Target, a leucine rich repeat variant from Demequina: MLNESRPGAPGPLDPSLSDNDLAQLARSDEAKVRAGAAAHPNTPLTLILKLARDEANSVRAGVARNPRRDIPEEVFRELASDKAPDVVFALIANDAVPDSVIARVMRGKHKDAIGPAKARLAKKGGGMTGLLGALRS

Starting binder, a nanobody: DVQLVESGGGVVQPGGSLRLSCVASGYTVSDPITGWYRQAPGKEREKVAHILSSTLIRYADSAKGRFTISRDESKNTVYLQMNSLRPEDTAAYYCRAYDLMTARSYWGQGTLVTVSS

Predicted complex (target, then binder):
């Protein structure tokens, strides 16, 4: 008798990865493995803070993509000034990142990110303050 | 959507060998955490073997020394080589892929392994 097959994901907080597992992945010599840990919603916050300053831009982009709502704004603010455009674009795409950080991207050195940042700010601001605010800053 | 299709199950005598295959489709990330689970009749599903990274592989105590998990990225396939099979290895074997970035799991439909004399 076969057990029930379940295509798709179980609940989003599947305990198949422990904090110890995530810590080991965060210390991997492979940047792509560390990037996965950086983006993972269950990675302990202390490891996220370390990974935000990782030498590899793909790892820092992982932190910028992380959907957690409890990552300190200061972390995202530092990433908004990152030299790597992939990090900055990841911030813009992340709904958990505050508008103040996205506005900082518009004043940064990545001119290709200004359009996407404006579009995001106009969407979140809805009504009369969003787009006009972004344009004036 | 992601699909995982297991194959290679069957009936073998004790001491025999089988190689299970798990072919993924619709999954474009080359490094999901992949693994094998099994469930014997009347028992809870248990982990058998997992690849967490290129350098981190874990086995259940019941599998160590007898089973080997491996991955062929060019074929998007994960294998479980099972040697020295015992009657207690009789179970449905399920492939699982775990996307570390989204925290989503994908399961196959299972392949049956029966070890009996």
């Amino acid at each position: 008798m076969l057990n029930e097959s379940r295509p798709g994901a179980p609940g989003p907080l599947d305990p198949s990865l422990s904090d110890n597992d995530l810590a080991q992945l965060a210390r991997s010599d492979e940047a792509k493995v560390r990037a996965g840990a950086a983006a993972h919603p269950n990675t302990p916050l202390t490891l996220i803070l370390k990974l935000a300053r990782d030498e590899a831009n793909s790892v820092r982009a992982g932190v910028a993509r992380n959907p957690r709502r409890d990552i300190p704004e200061e972390v995202f603010r530092e990433l908004a000034s990152d030299k790597a455009p992939d990090v900055v674009f990841a911030l813009i795409a992340n709904d958990a990142v505050p508008d103040s950080v996205i506005a900082r991207v518009m004043r940064g050195k990545h001119k290709d990110a200004i359009g996407p940042a404006k579009a995001r700010l106009a969407k979140k601001g809805g009504g009369m303050t969003g787009l006009l605010g972004a344009l004036r800053s | 959507d992601v699909q995982l299709v297991e194959s290679g199950g069957g009936v073998v005598q004790p001491g025999g060998s089988l190689r299970l295959s798990c072919v993924a489709s619709g999954y474009t990330v080359s490094d999901p955490i992949t693994g094998w689970y099994r469930q014997a009749p009347g028992k809870e599903r248990e982990k058998v073997a997992h690849i967490l990274s290129s350098t981190l592989i874990r086995y259940a105590d019941s599998a160590k020394g007898r089973f080997t998990i491996s991955r062929d990225e060019s074929k998007n396939t994960v294998y479980l080589q099972m040697n020295s099979l015992r009657p207690e290895d009789t179970a449905a074997y399920y492939c699982r892929a775990y996307d570390l970035m989204t925290a989503r799991s994908y399961w196959g439909q299972g392949t049956l392994v029966t070890v009996s004399s």

Residues are numbered sequentially along each chain, not by an antibody scheme. The target site spans helices and loops, with a largely nonpolar patch (Leu17, Leu25, Val33, Gly36, Ala39) and the charged residues Asp14, Asp21, Glu30 and Lys32. The nanobody meets it with all three binding loops, CDR1 to CDR3.

Every structure and every effect on binding here is a computational prediction, not an experimental measurement. Each mutant is made from, and compared with, the working design, the best nanobody so far.

In CDR3, Leu100 rests on target Leu25, Gly36 and His40, and Met101 on target Gly36 and Ala39. What follows from mutating Leu100 to Asn and Met101 to Ser?

Result: The calculation disfavors the pair and finds no reliable pose. Small polar side chains probably suit this nonpolar patch poorly.

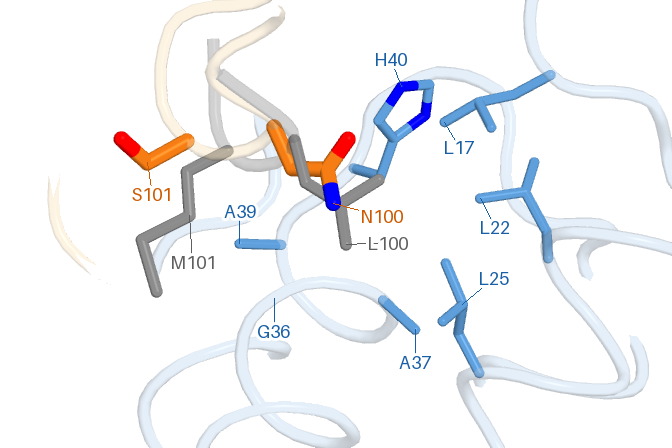
Leu100 to Asn and Met101 to Ser, overlaid on the earlier pose near target Leu25, Gly36 and His40, with old side chains gray, new ones orange and target residues blue. These views use one predicted model apiece and draw its polar contacts as dashes; the discussion ignores those that don't recur across predictions.

Ser105 in CDR3 hydrogen-bonds to target Asp14. How does Ser105 to Trp fare?

Result: It is predicted to diminish binding, and the nanobody's placement becomes uncertain. The large ring may be hard to accommodate beside this target loop.

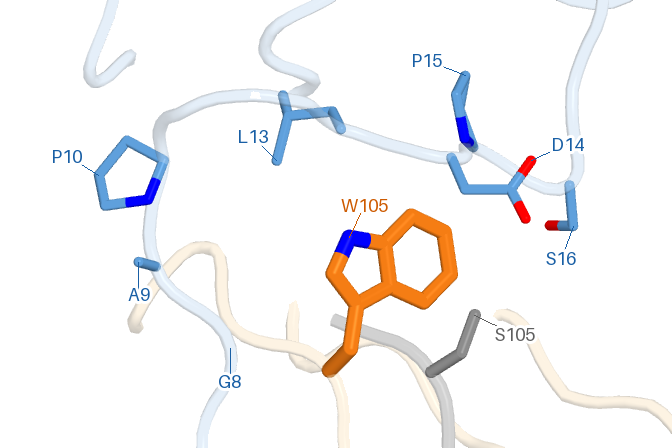
Ser105 to Trp near target Leu13, Asp14 and Pro15.

What if Ser105 to Trp is joined by Ala103 to Leu, at a CDR3 position touching target Pro41?

Result: This mutant is also disfavored, with no dependable model of the complex. Leucine evidently does not rescue the tryptophan.

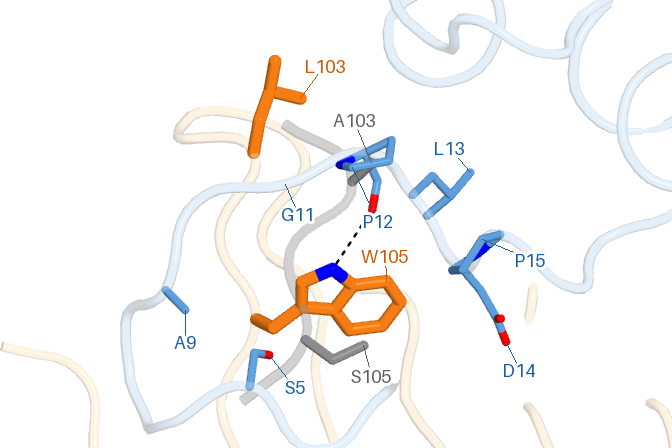
Ala103 to Leu and Ser105 to Trp near target Gly11, Pro12 and Asp14.

Met101 lies against target Gly36 and Ala39. What does Met101 to Tyr do?

Result: The mutation is predicted to boost binding and enters the working design. Tyrosine keeps both contacts and adds target Ala35 and Arg65, suggesting that its broad ring covers these helices better. The pose shifts, and binder Tyr98 and Ala103 gain hydrogen bonds to the backbone of target Asp14.

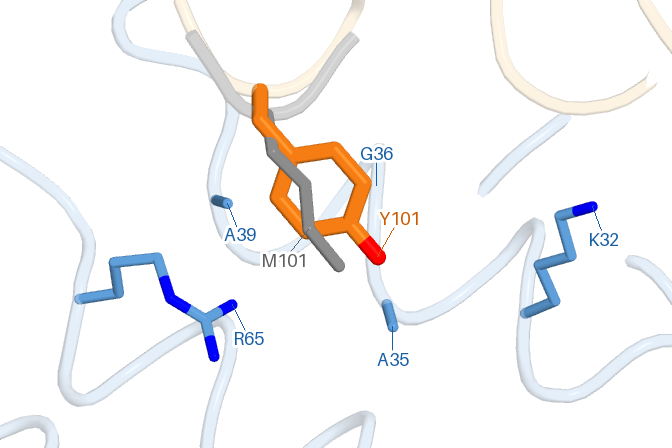
Met101 to Tyr with target Ala35, Gly36, Ala39 and Arg65.

Asp31 in CDR1 forms a salt bridge with target Lys32, while Ser105 touches and hydrogen-bonds to target Asp14. What comes of Asp31 to Glu plus Ser105 to Ile?

Result: The calculation strongly favors the pair, and both are kept. In a shifted pose, Glu31 lies against target Lys32, their backbones hydrogen-bonded, while Ile105 only grazes target Ala9, Gly11 and Pro12. Binder Ser30 reaches target Ala35 and binder Lys47 bonds to target Ser16, though binder Arg58 and Arg96 lose hydrogen bonds. The gain may reflect this reseating, and neither mutation can be credited alone.

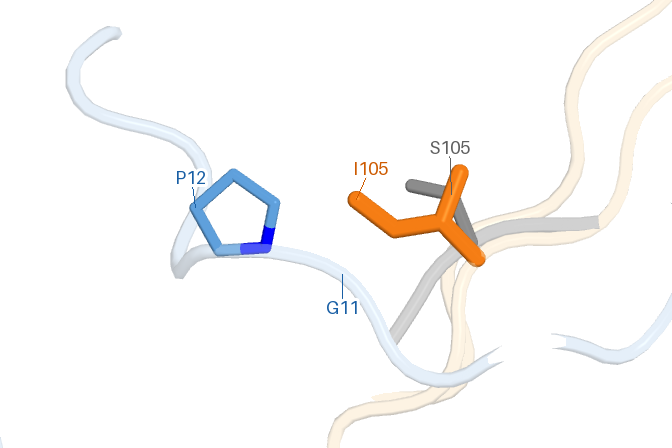
Ser105 to Ile near target Gly11 and Pro12, with the old binder overlaid on the new pose.

Glu31 now meets target Lys32, and Leu100 touches target Leu17, Gly36 and His40. How do Glu31 to Leu and Leu100 to Ile fare together?

Result: They are predicted to diminish binding sharply. The nanobody adopts a different pose, with Leu31 lacking a steady partner and Ile100 moving to target Pro10, Gly11 and Leu13. Losing both holds on the helix probably explains the cost.

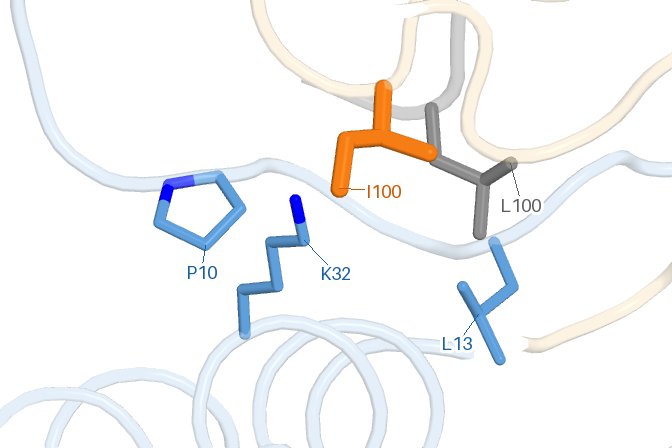
Leu100 to Ile with target Pro10, Leu13 and Lys32, the old binder overlaid on the new pose.

Ala103 now just brushes target Pro10 and Gly11. What is the effect of Ala103 to Gly?

Result: Predicted binding is essentially unchanged, and the mutation is not adopted. The pose shifts and glycine makes no steady contact, so the methyl group seems to contribute little.

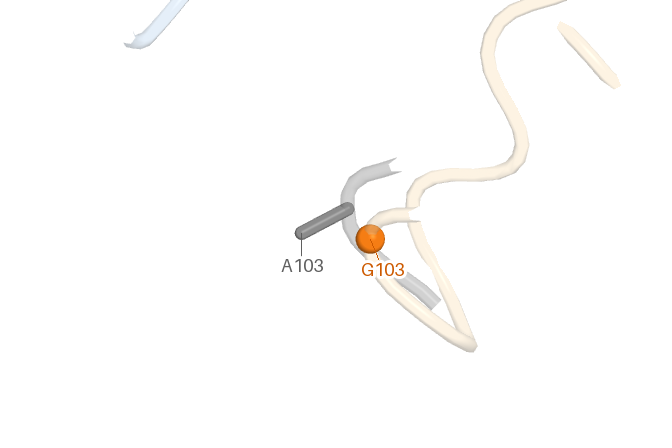
Ala103 to Gly, with no target residue close enough to draw.

Arg96 in CDR3 forms a salt bridge with target Asp14. What happens with Arg96 to Thr?

Result: The calculation strongly disfavors it and cannot place the nanobody reliably. The likely cause is that short, neutral threonine cannot replace the salt bridge.

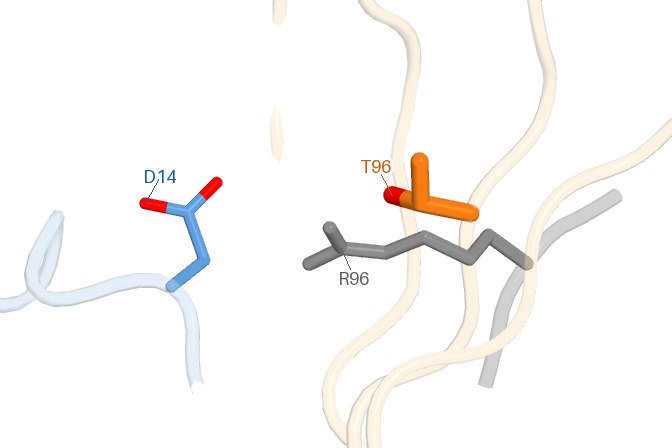
Arg96 to Thr with target Asp14.

Ser54 in CDR2 hydrogen-bonds to target Glu30. How does Ser54 to Val compare?

Result: Valine is disfavored by the calculation. It still touches target Glu30, which gains a salt bridge with binder Arg71, but this apparently does not repay the loss of the hydroxyl.

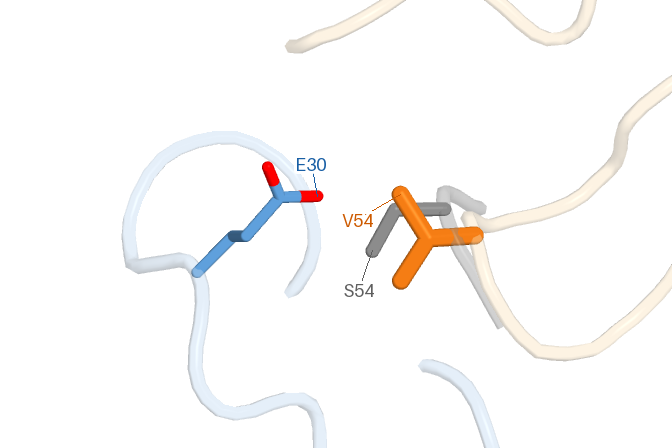
Ser54 to Val beside target Glu30.

With Glu31 against target Lys32 and Ala103 skimming target Pro10 and Gly11, what do Glu31 to Gln and Ala103 to Gly do?

Result: Together they are predicted to boost binding, and both join the working design. The pose shifts, but Gln31 retains the packing and backbone hydrogen bond with target Lys32, while Gly103 grazes target Gly11. Since glycine alone made little difference, glutamine probably supplies the gain, though the contacts do not show why.

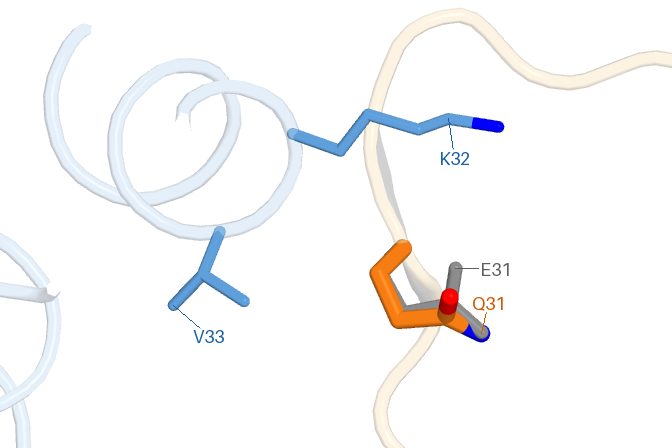
Glu31 to Gln with target Lys32 and Val33.

Arg96 pairs with target Asp14, and Leu100 sits on target Gly36 and His40. What about Arg96 to Ile with Leu100 to Tyr?

Result: This mutant is heavily disfavored, and no trustworthy pose emerges. Losing the salt bridge may be enough to explain it, so the tyrosine's own effect is unknown.

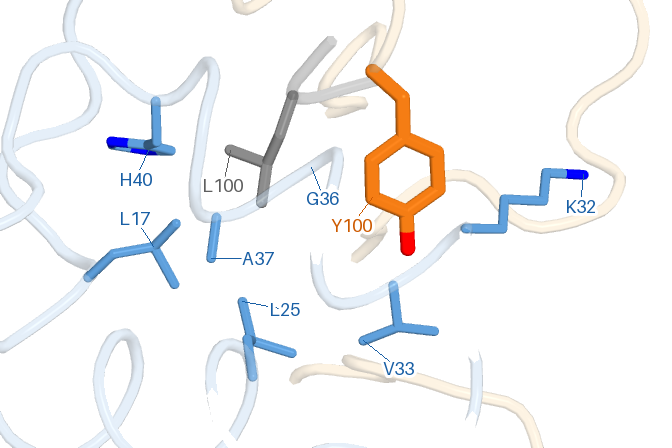
Leu100 to Tyr near target Leu17, Gly36 and His40.

What does Leu100 to Ile do by itself, at the contact with target Gly36 and His40?

Result: It is predicted to diminish binding, although isoleucine keeps both contacts and adds target Leu17 in a shifted pose. The contacts do not explain the loss, but branching closer to the backbone may fit less comfortably.

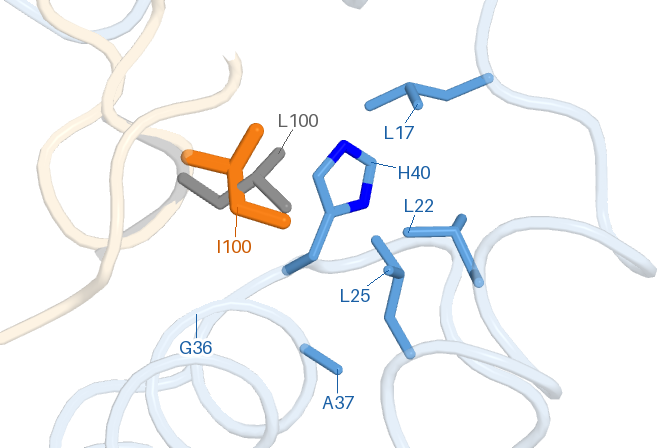
Leu100 to Ile among target Leu17, Gly36 and His40.

Tyr98 in CDR3 lies against target Leu17 and Asp14, the partner of binder Arg96. How do Arg96 to Ala and Tyr98 to Leu fare?

Result: The calculation strongly disfavors them and leaves the pose unresolved. The missing arginine is again a plausible cause, and the share due to Tyr98 cannot be separated.

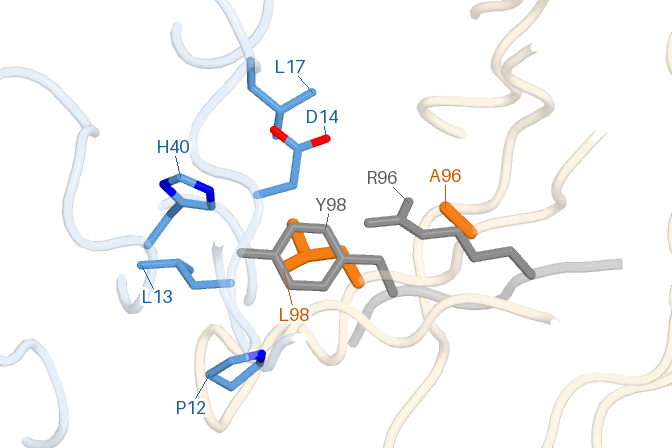
Arg96 to Ala and Tyr98 to Leu near target Asp14 and Leu17.

Tyr101 now covers target Ala35, Ala61, Gly62 and Arg65, with a backbone hydrogen bond to the last, and Gly103 grazes target Gly11. What follows from Tyr101 to Val and Gly103 to His?

Result: Binding is predicted to diminish greatly. In a shifted pose, Val101 reaches only target Ala39, while His103 meets target Pro10, Gly11, Leu13, His40 and Pro41. The lost ring, the added bulk at 103, or both could be responsible.

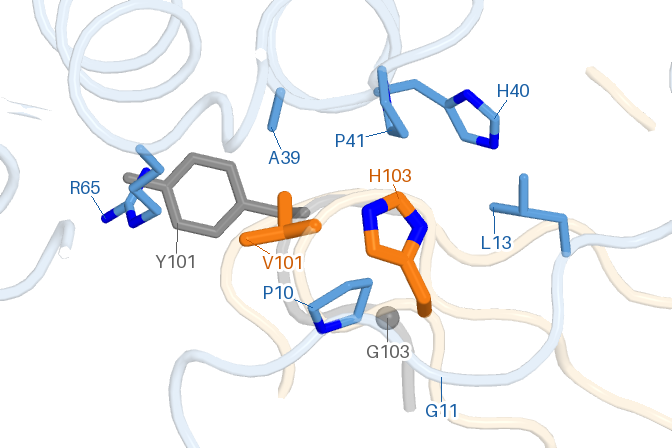
Tyr101 to Val and Gly103 to His with target Gly11, Ala39, His40 and Arg65.

Thr102 in CDR3 lightly touches target Arg65, and Arg96 bridges to target Asp14. What is the effect of Arg96 to Tyr with Thr102 to His?

Result: The pair is strongly disfavored by the calculation. Tyr96 rests on target Pro15, His102 stays marginal, and the pose shifts, costing CDR1 its contact with target Ala35 and a backbone bond to target Lys32. The broken salt bridge is the likeliest reason.

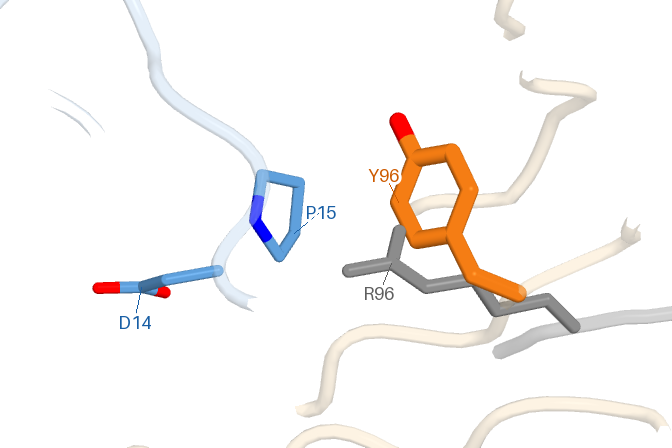
Arg96 to Tyr with target Asp14 and Pro15.

Ser53 in CDR2 sits against target Val33. What does Ser53 to Glu do?

Result: It is predicted to diminish binding severely, with no credible pose. Glutamate may be too long, or may be repelled by target Glu30.

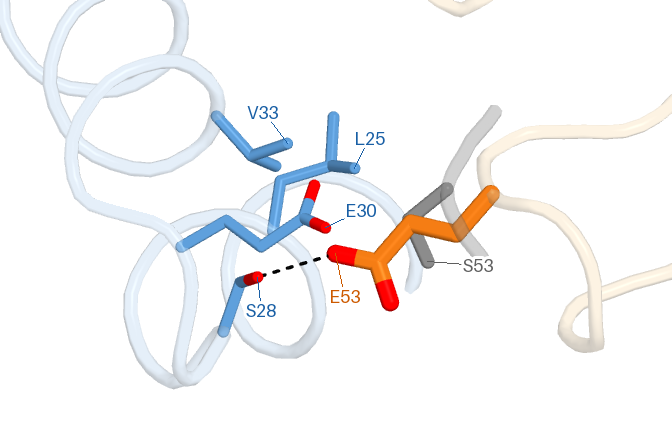
Ser53 to Glu near target Glu30 and Val33.

At the same contact with target Val33, how does Ser53 to Gln fare?

Result: The calculation strongly disfavors this too, again without a reliable pose. Because glutamine is neutral, size rather than charge is the simpler explanation for both mutants.

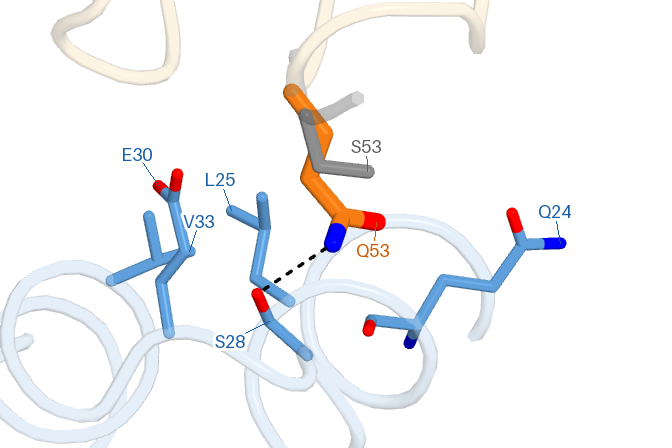
Ser53 to Gln near target Leu25, Glu30 and Val33.

The best design, strongly favored over the start by the calculation, carries Asp31 to Gln, Met101 to Tyr, Ala103 to Gly and Ser105 to Ile: DVQLVESGGGVVQPGGSLRLSCVASGYTVSQPITGWYRQAPGKEREKVAHILSSTLIRYADSAKGRFTISRDESKNTVYLQMNSLRPEDTAAYYCRAYDLYTGRIYWGQGTLVTVSS

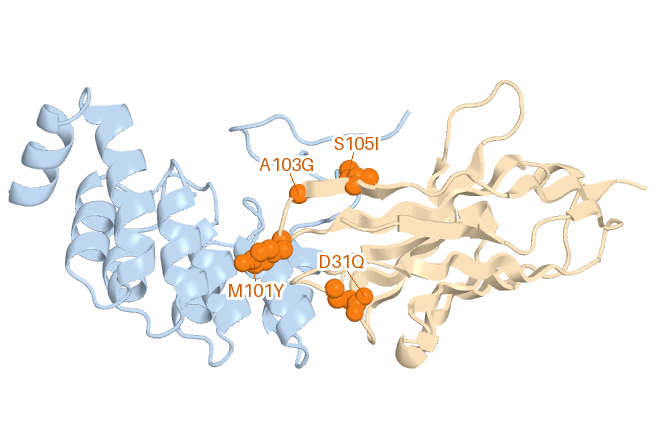
The final complex, with the target pale blue, the nanobody pale orange and side chains that differ from the start as orange spheres.

Against this target, the predictions favor a CDR3 with Arg96 paired to target Asp14, Leu100 on target Gly36 and His40, and an aromatic Tyr101 spanning target Ala35 and Arg65. In CDR2 they favor a small residue at 53, against target Val33, and a hydrogen-bond donor at 54, facing target Glu30. In CDR1, neutral Gln31 appears to suit target Lys32 without a salt bridge. Binder Tyr98 on target Leu17 and binder Arg58 paired with target Asp21 also support the modelled interface, though neither is tested alone.

The predictions argue against removing Arg96, since every mutant lacking it is strongly disfavored. They also discourage lengthening Ser53, placing valine at 54, and even swapping Leu100 for isoleucine. Binder positions 103 and 105 end up making only light contact, but the mutants with bulky rings there are disfavored.